The target was the Lj965 prophage protein from the Terrabacteria group.

Target sequence: MLTQTEADALIAMRKHFRSSHNISLLPGVDETYELIGTDHREGFFLDLWRGTIRLSKYKLQTRGRMIIVLVRLDINGAPHTNPDGQKLDGTHIHIYREGFEDKWAFPVDPAVFRNIDNVGTTFEDFCLFCHIEEIPPYQEVLL

Starting nanobody (VHH) sequence, numbered sequentially: QVQLVESGGGLVQPGRSLRLSCAASGYNISGVLMAWYRQAPGKQRELVASILNPDRIYYADSVKGRFTISRDNGKNTVYLQMNSLKPEDTAVYYCNVKNGLYWGQGTQVTVSS

Here is the predicted structure of the unmutated complex.
Amino acid sequence: MLTQTEADALIAMRKHFRSSHNISLLPGVDETYELIGTDHREGFFLDLWRGTIRLSKYKLQTRGRMIIVLVRLDINGAPHTNPDGQKLDGTHIHIYREGFEDKWAFPVDPAVFRNIDNVGTTFEDFCLFCHIEEIPPYQEVLL
Amino acid sequence: QVQLVESGGGLVQPGRSLRLSCAASGYNISGVLMAWYRQAPGKQRELVASILNPDRIYYADSVKGRFTISRDNGKNTVYLQMNSLKPEDTAVYYCNVKNGLYWGQGTQVTVSS
């Protein structure tokens, strides 16, 4: 469990991929990539999931401290109800809140996410939001 | 402790201008997504404008061309310049940090003849 100050620091920390392997954003991806914080002490994970039938349905997620979801972007997923009863559609972003884990979600902000219909653009924007730098090449279509 | 304090609201006639300010304390807004939301009575809170950096600014269609969001990182403050105000802009305006992480208490804007 994190204090909000700790969570904020982990979200803001600059992160790099531990390896330079190509990133898959292909339909059906369910992959986890290891990240390292620039302090060389904090480890992070980047989780990528994409539907096979609905190709516009995908999830991008950053975890810290092994298991703690810091940020999760859901695109065309299930609707969400916040702890205060506010309802959001299937496109929303979860951000860690002390005492609530990843249960708080917010509308996707177009200043951050330029084109959620394009998984590649959204992946780049998500990395920018989470301070993930030096993105390896990625593939979003077969061939 | 993080505080966001909005100011600059008021009662104005249609066609006039207001400038809202949101001063942050206890939190450094440099490089952070900042936004203005508004909520009219009986309506849901809606995003008005947001700024991540000078190349990444969003405006709702209803305010595009009339409102300008900006920030002064040296003063740790975000602004909303509201020109050509209309009665439908009447709402409580809320400053917001990083997709709802912190909210201000709001400032009332009323546009009425």
């Amino acid at each position: 469990m994190l204090t909000q100050t700790e969570a904020d620091a982990l979200i803001a920390m600059r992160k790099h991929f531990r390896s330079s392997h190509n990133i898959s954003l292909l339909p059906g991806v369910d992959e986890t990539y290891e990240l390292i914080g620039t302090d060389h002490r904090e480890g992070f994970f980047l989780d990528l999931w994409r539907g096979t039938i609905r190709l516009s349905k995908y999830k991008l997620q950053t975890r810290g401290r092994m298991i703690i979801v810091l940020v999760r972007l859901d695109i065309n997923g299930a609707p969400h109800t916040n702890p205060d009863g506010q309802k959001l559609d299937g496109t929303h972003i979860h951000i860690y809140r002390e005492g609530f884990e990843d249960k708080w979600a917010f509308p996707v902000d177009p200043a951050v996410f330029r084109n959620i219909d394009n998984v590649g653009t959204t992946f780049e924007d998500f990395c920018l939001f989470c301070h993930i730098e030096e993105i390896p090449p990625y593939q979003e279509v077969l061939l | 402790q993080v505080q966001l304090v909005e100011s600059g609201g008021g009662l104005v006639q249609p066609g006039r201008s207001l400038r809202l300010s949101c001063a942050a304390s206890g939190y450094n807004i440099s490089g952070v997504l900042m936004a203005w939301y508004r909520q009219a009575p009986g309506k849901q809170r809606e995003l008005v404008a947001s700024i991540l950096n000078p190349d990444r600014i969003y405006y709702a269609d209803s305010v595009k061309g009339r409102f300008t969001i900006s920030r002064d990182n040296g003063k740790n403050t975000v602004y909303l310049q509201m020109n050509s105000l209309k009665p439908e802009d009447t709402a409580v305006y809320y400053c917001n940090v990083k997709n709802g992480l912190y909210w201000g208490q709001g400032t009332q804007v009323t546009v009425s003849s």

All structures and binding effects described here are model predictions, and experiments might show something different.

## Candidate 1

The swap p.Leu52Pro in CDR2 ranked far worse than the starting design, which remained the baseline. Leu52 had rested against target Val112 and Leu128, and the proline variant could not be placed reliably on the target. Proline probably covered too little of this hydrophobic patch, and may also have distorted the loop.

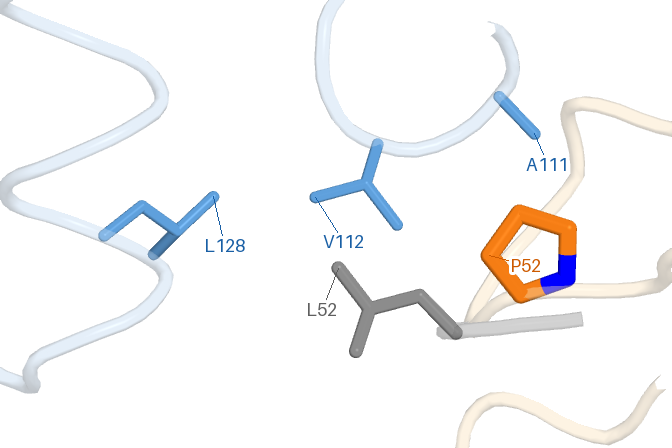
The p.Leu52Pro swap near target Ala111, Val112 and Leu128, with the old side chain in gray, the new one in orange and target residues in blue. Only one of the repeated predictions is pictured each time, with dashes for its possible hydrogen bonds; some don't hold up in repeat predictions, and the text doesn't count them.

## Candidate 2

Pairing p.Ser50Arg in CDR2 with p.Gly100Phe in CDR3 sharply reduced predicted binding. In the baseline, Ser50 hydrogen-bonded to target Asp109, and the Gly100 backbone to target Arg97. The variant had no dependable binding geometry and was dropped. Either bulky replacement could have crowded the interface, but their effects were not separated.

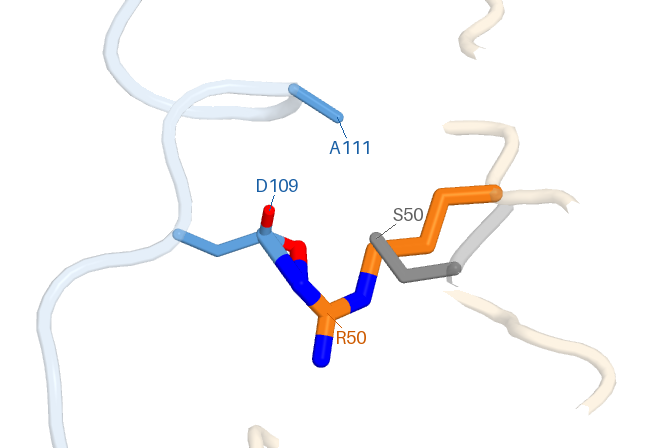
The p.Ser50Arg swap beside target Asp109 and Ala111.

## Candidate 3

For p.Tyr58Arg in CDR2, the predicted effect was strongly negative. The tyrosine had lain against target Pro110 and Ala111, whereas the arginine variant's placement was uncertain. A flexible, charged chain was probably a poor substitute for an aromatic face on this small nonpolar surface, and tyrosine was retained.

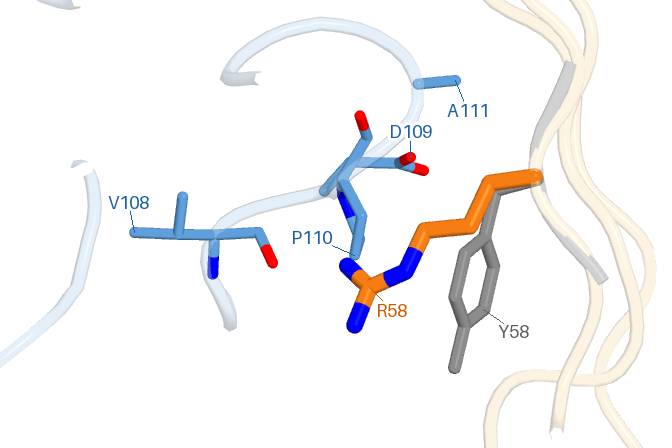
The p.Tyr58Arg variant laid onto the baseline pose, near target Asp109, Pro110 and Ala111.

## Candidate 4

With p.Arg56Trp in CDR2, predicted affinity was much lower, and the baseline stood. Arg56 had formed a salt bridge with target Asp125 and hydrogen bonds to the backbone of target Ala111 and Val112, while touching the like-charged target Arg114. No reliable complex emerged with tryptophan, plausibly because it lacks arginine's charge and multiple hydrogen-bond donors.

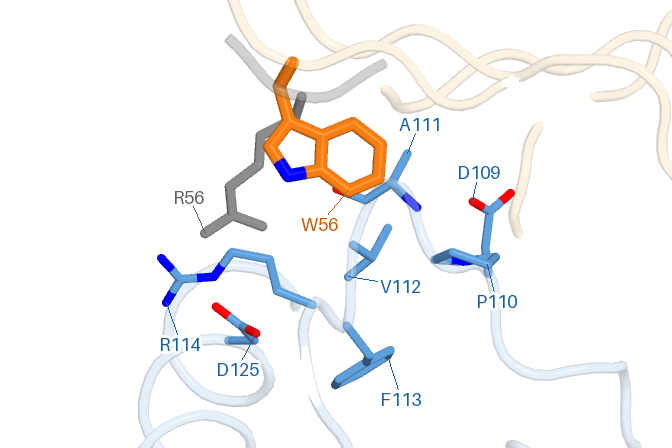
The p.Arg56Trp variant laid onto the baseline pose, among target residues including Ala111, Val112, Arg114 and Asp125.

## Candidate 5

The swap p.Val32Thr in CDR1 ranked better and entered the baseline. Threonine resembles valine in shape but carries a hydroxyl in place of a methyl group. Neither residue touched the target consistently, so the contacts did not explain the gain.

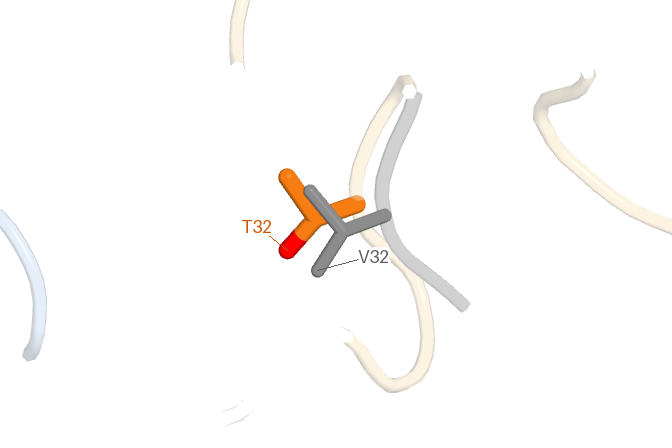
The p.Val32Thr swap, with no target residue near enough to be drawn.

## Candidate 6

Introducing p.Tyr58Ser in CDR2 greatly reduced predicted binding relative to the new baseline, and the swap was discarded. Without the ring that had covered target Pro110 and Ala111, the nanobody had no well-defined position. Since small, neutral serine fared as poorly in kind as arginine, loss of the ring was the likely common cause.

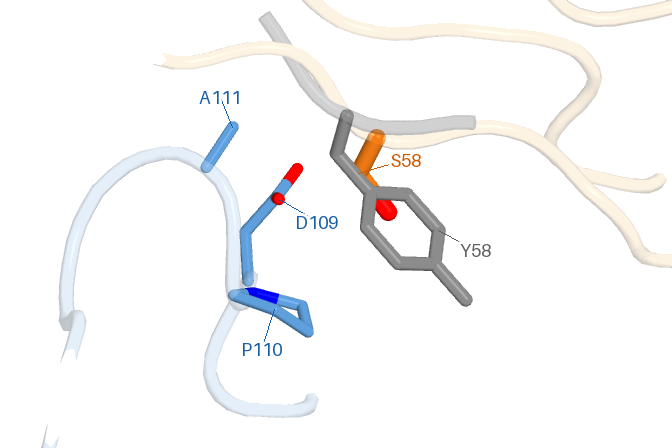
The p.Tyr58Ser swap next to target Asp109, Pro110 and Ala111.

## Candidate 7

With p.Leu52Phe in CDR2, predicted binding improved, and the swap was carried forward. Phenylalanine kept leucine's contacts with target Val112 and Leu128 and also reached target Phe129. Elsewhere, the backbone of binder Gly31 gained a hydrogen bond to target His131. The larger nonpolar side chain appeared to fill the hydrophobic patch more completely.

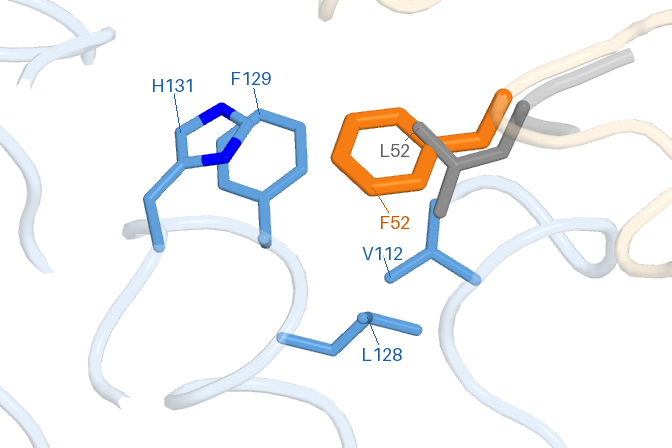
The p.Leu52Phe swap among target Val112, Leu128, Phe129 and His131.

## Candidate 8

The CDR2 swap p.Tyr58Asn ranked worse and was not kept. Asparagine still met target Pro110 and Ala111, and contacts were added between binder Phe52 and target Ala111 and between binder Asn99 and target Ile95. A small polar amide presumably matched the proline and alanine surface less well than a broad ring, even with the same partners.

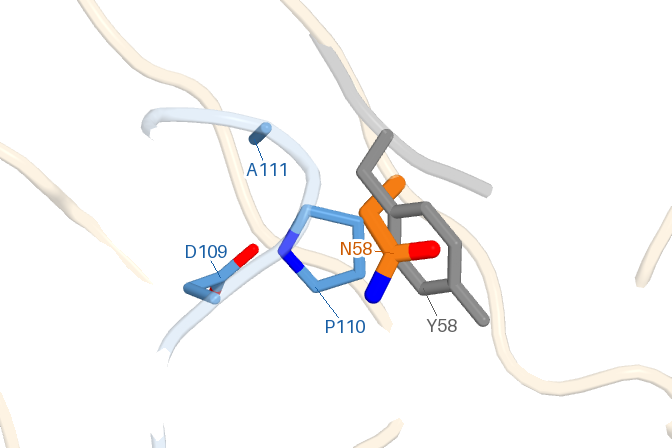
The p.Tyr58Asn swap alongside target Asp109, Pro110 and Ala111.

## Candidate 9

For p.Lys98Pro in CDR3, the predicted effect was positive, giving a new baseline. Lysine in the preceding baseline only grazed target Ile95 and Phe106, as did proline, but neighbouring binder Asn99 gained a contact with Ile95. Removing a charge near nonpolar residues, or altering the loop's shape, may have helped.

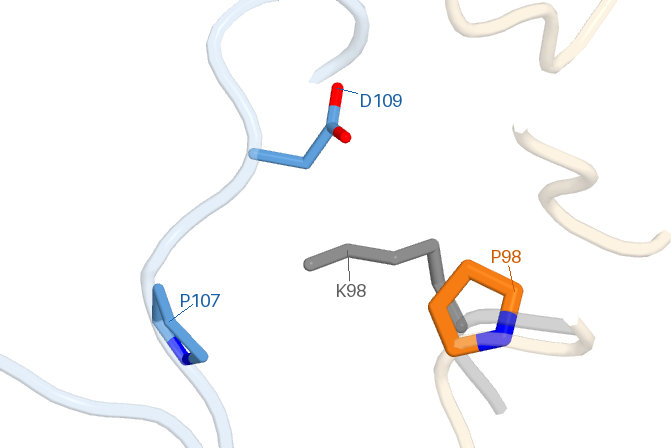
The p.Lys98Pro swap with target Pro107 and Asp109.

## Candidate 10

Combining p.Tyr27His and p.Leu33Ser in CDR1 lowered predicted affinity, and neither was adopted. Tyr27 had leaned on target Asp8, whereas histidine found no lasting partner. At position 33, serine replaced leucine's packing against target Asp109 with a hydrogen bond to the same residue. That bond apparently did not offset the lost packing, although neither swap could be blamed alone.

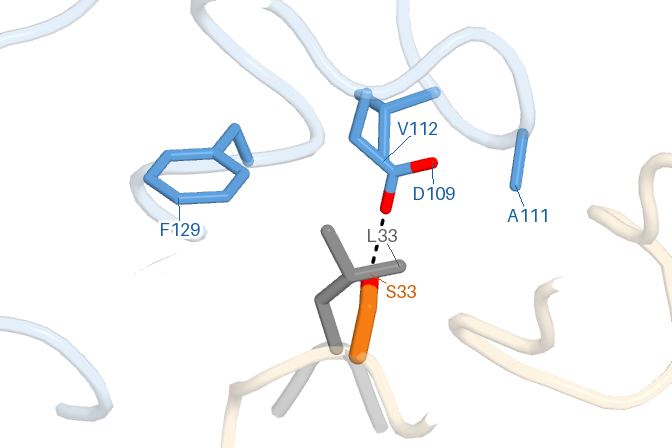
The p.Leu33Ser swap near target Asp109, Ala111, Val112 and Phe129.

## Candidate 11

The candidate carrying p.Arg56Asn in CDR2 ranked far worse, so arginine stayed. Arg56 had touched target Ala111, Arg114 and Leu128, hydrogen-bonded to the Val112 backbone and paired with Asp125. Asparagine offered only a hydrogen bond to the target Ala111 backbone. Together with the tryptophan result, this suggested that arginine's reach and salt bridge outweighed any repulsion from target Arg114.

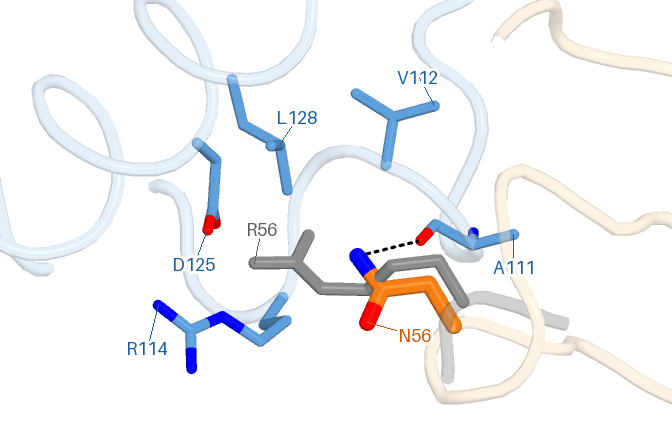
The p.Arg56Asn swap amid target Ala111, Val112, Arg114, Asp125 and Leu128.

## Candidate 12

Pairing p.Pro98Ile with p.Asn99Val in CDR3 gave higher predicted affinity, and both joined the baseline. Ile98 settled against target Ile95 and Phe106, which proline had only brushed, while position 99 exchanged target Ile95 for target Ile11. Binder Tyr102 gained a hydrogen bond to target Asp8, and binder Arg56 lost contact with target Leu128. The branched aliphatic side chains probably suited this nonpolar surface, but their individual contributions were unresolved.

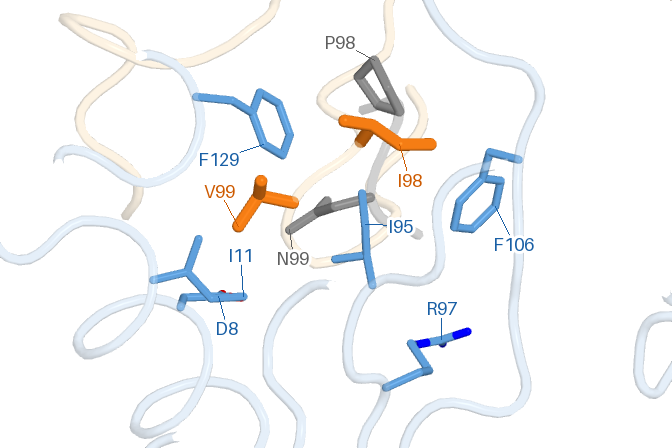
The p.Pro98Ile and p.Asn99Val swaps with target residues including Asp8, Ile11, Ile95 and Phe106.

## Candidate 13

With p.Tyr27Phe in CDR1, predicted binding was reduced, leaving the baseline as it was. Phenylalanine, like histidine earlier, did not sustain tyrosine's contact with target Asp8. Because this swap removed only the hydroxyl, that polar tip probably supported the contact with the acidic residue.

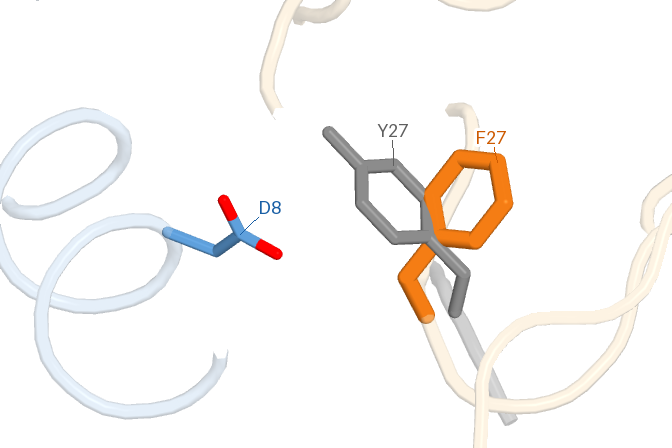
The p.Tyr27Phe swap beside target Asp8.

## Candidate 14

Together, p.Leu33Met in CDR1 and p.Gly100Tyr in CDR3 had a strongly negative predicted effect and were set aside. Leu33 had sat against target Asp109 and Val112, while Gly100 skimmed target Gln4, Asp8 and Arg97. The variant could not be positioned with confidence. As in candidate 2, an aromatic ring may not have fitted in place of glycine, but an accompanying swap clouded both results.

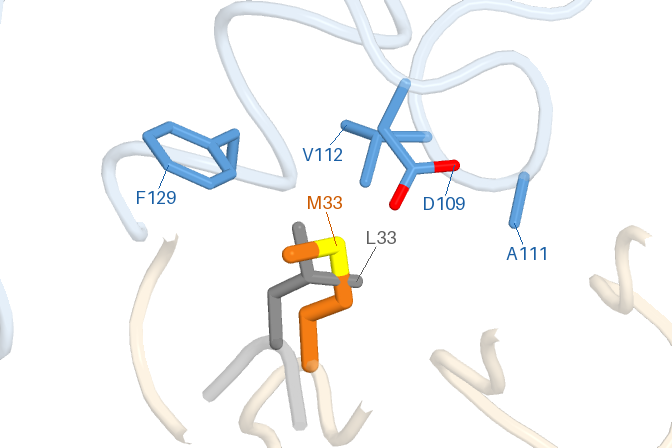
The p.Leu33Met swap near target Asp109, Ala111, Val112 and Phe129.

## Candidate 15

The swap p.Ile98Trp in CDR3 ranked far worse, and isoleucine was retained. Tryptophan contacted target Ile11 and Phe129 instead of Ile95 and Phe106. Binder Val99 shifted from target Ile11 to Phe106, which binder Leu101 no longer touched. New contacts of binder Leu47 with target Pro110 and binder Arg56 with target Leu128 did not compensate. The bulky indole seemed to disrupt the loop's fit despite being hydrophobic.

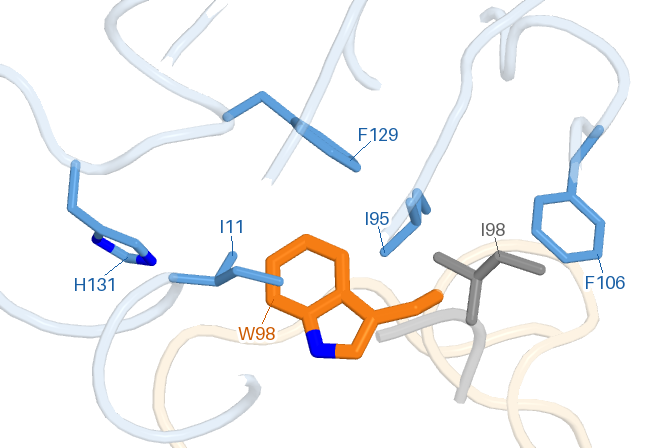
The p.Ile98Trp swap among target Ile11, Ile95, Phe106, Phe129 and His131.

## Candidate 16

Introducing p.Phe52Arg in CDR2 made predicted affinity much lower, and the swap was rejected. Phe52 had nestled against target Val112, Leu128 and Phe129, whereas the arginine variant yielded no trustworthy arrangement. Burying a charge against these nonpolar side chains was probably too costly.

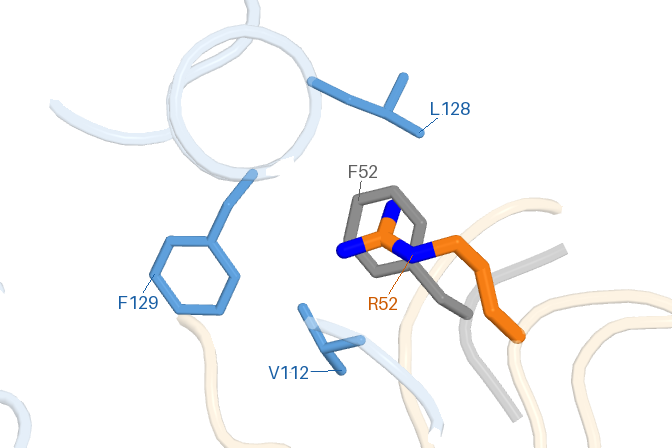
The p.Phe52Arg swap facing target Val112, Leu128 and Phe129.

## Final design and target preferences

The best design was candidate 12, which ranked far better than the start and had a confidently predicted interface. It carried p.Val32Thr, p.Leu52Phe, p.Lys98Ile (by way of proline) and p.Asn99Val.

Final sequence: QVQLVESGGGLVQPGRSLRLSCAASGYNISGTLMAWYRQAPGKQRELVASIFNPDRIYYADSVKGRFTISRDNGKNTVYLQMNSLKPEDTAVYYCNVIVGLYWGQGTQVTVSS

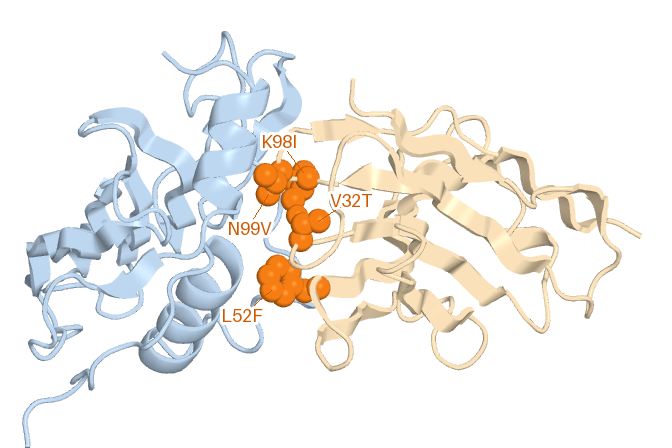
The whole final complex, with the target in pale blue, the binder in pale orange and side chains that differ from the start as orange spheres.

The predictions favored nonpolar side chains sized to the target's hydrophobic surfaces: binder Phe52 against target Val112, Leu128 and Phe129, and the binder pair Ile98 and Val99 against target Ile95, Phe106 and Ile11. They also favored a long, positive arginine at binder position 56, linking target Asp125 and the Val112 backbone, and tyrosines at binder positions 58 and 27, the first covering target Pro110 and Ala111 and the second reaching target Asp8. Threonine was preferred at binder position 32 for reasons the contacts left open.

Binder Leu33 and Ser50 by target Asp109, and Gly100 in CDR3, were changed only in paired swaps, so the case for keeping them was less direct. Binder Leu101, against target Arg97 and Phe106, and Tyr102, bonded to target Asp8, were never varied. The changes to avoid, according to the predictions, were proline or arginine at binder position 52, loss of the arginine at 56, loss of the ring at 58 or the hydroxyl at 27, and a side chain as bulky as tryptophan at 98.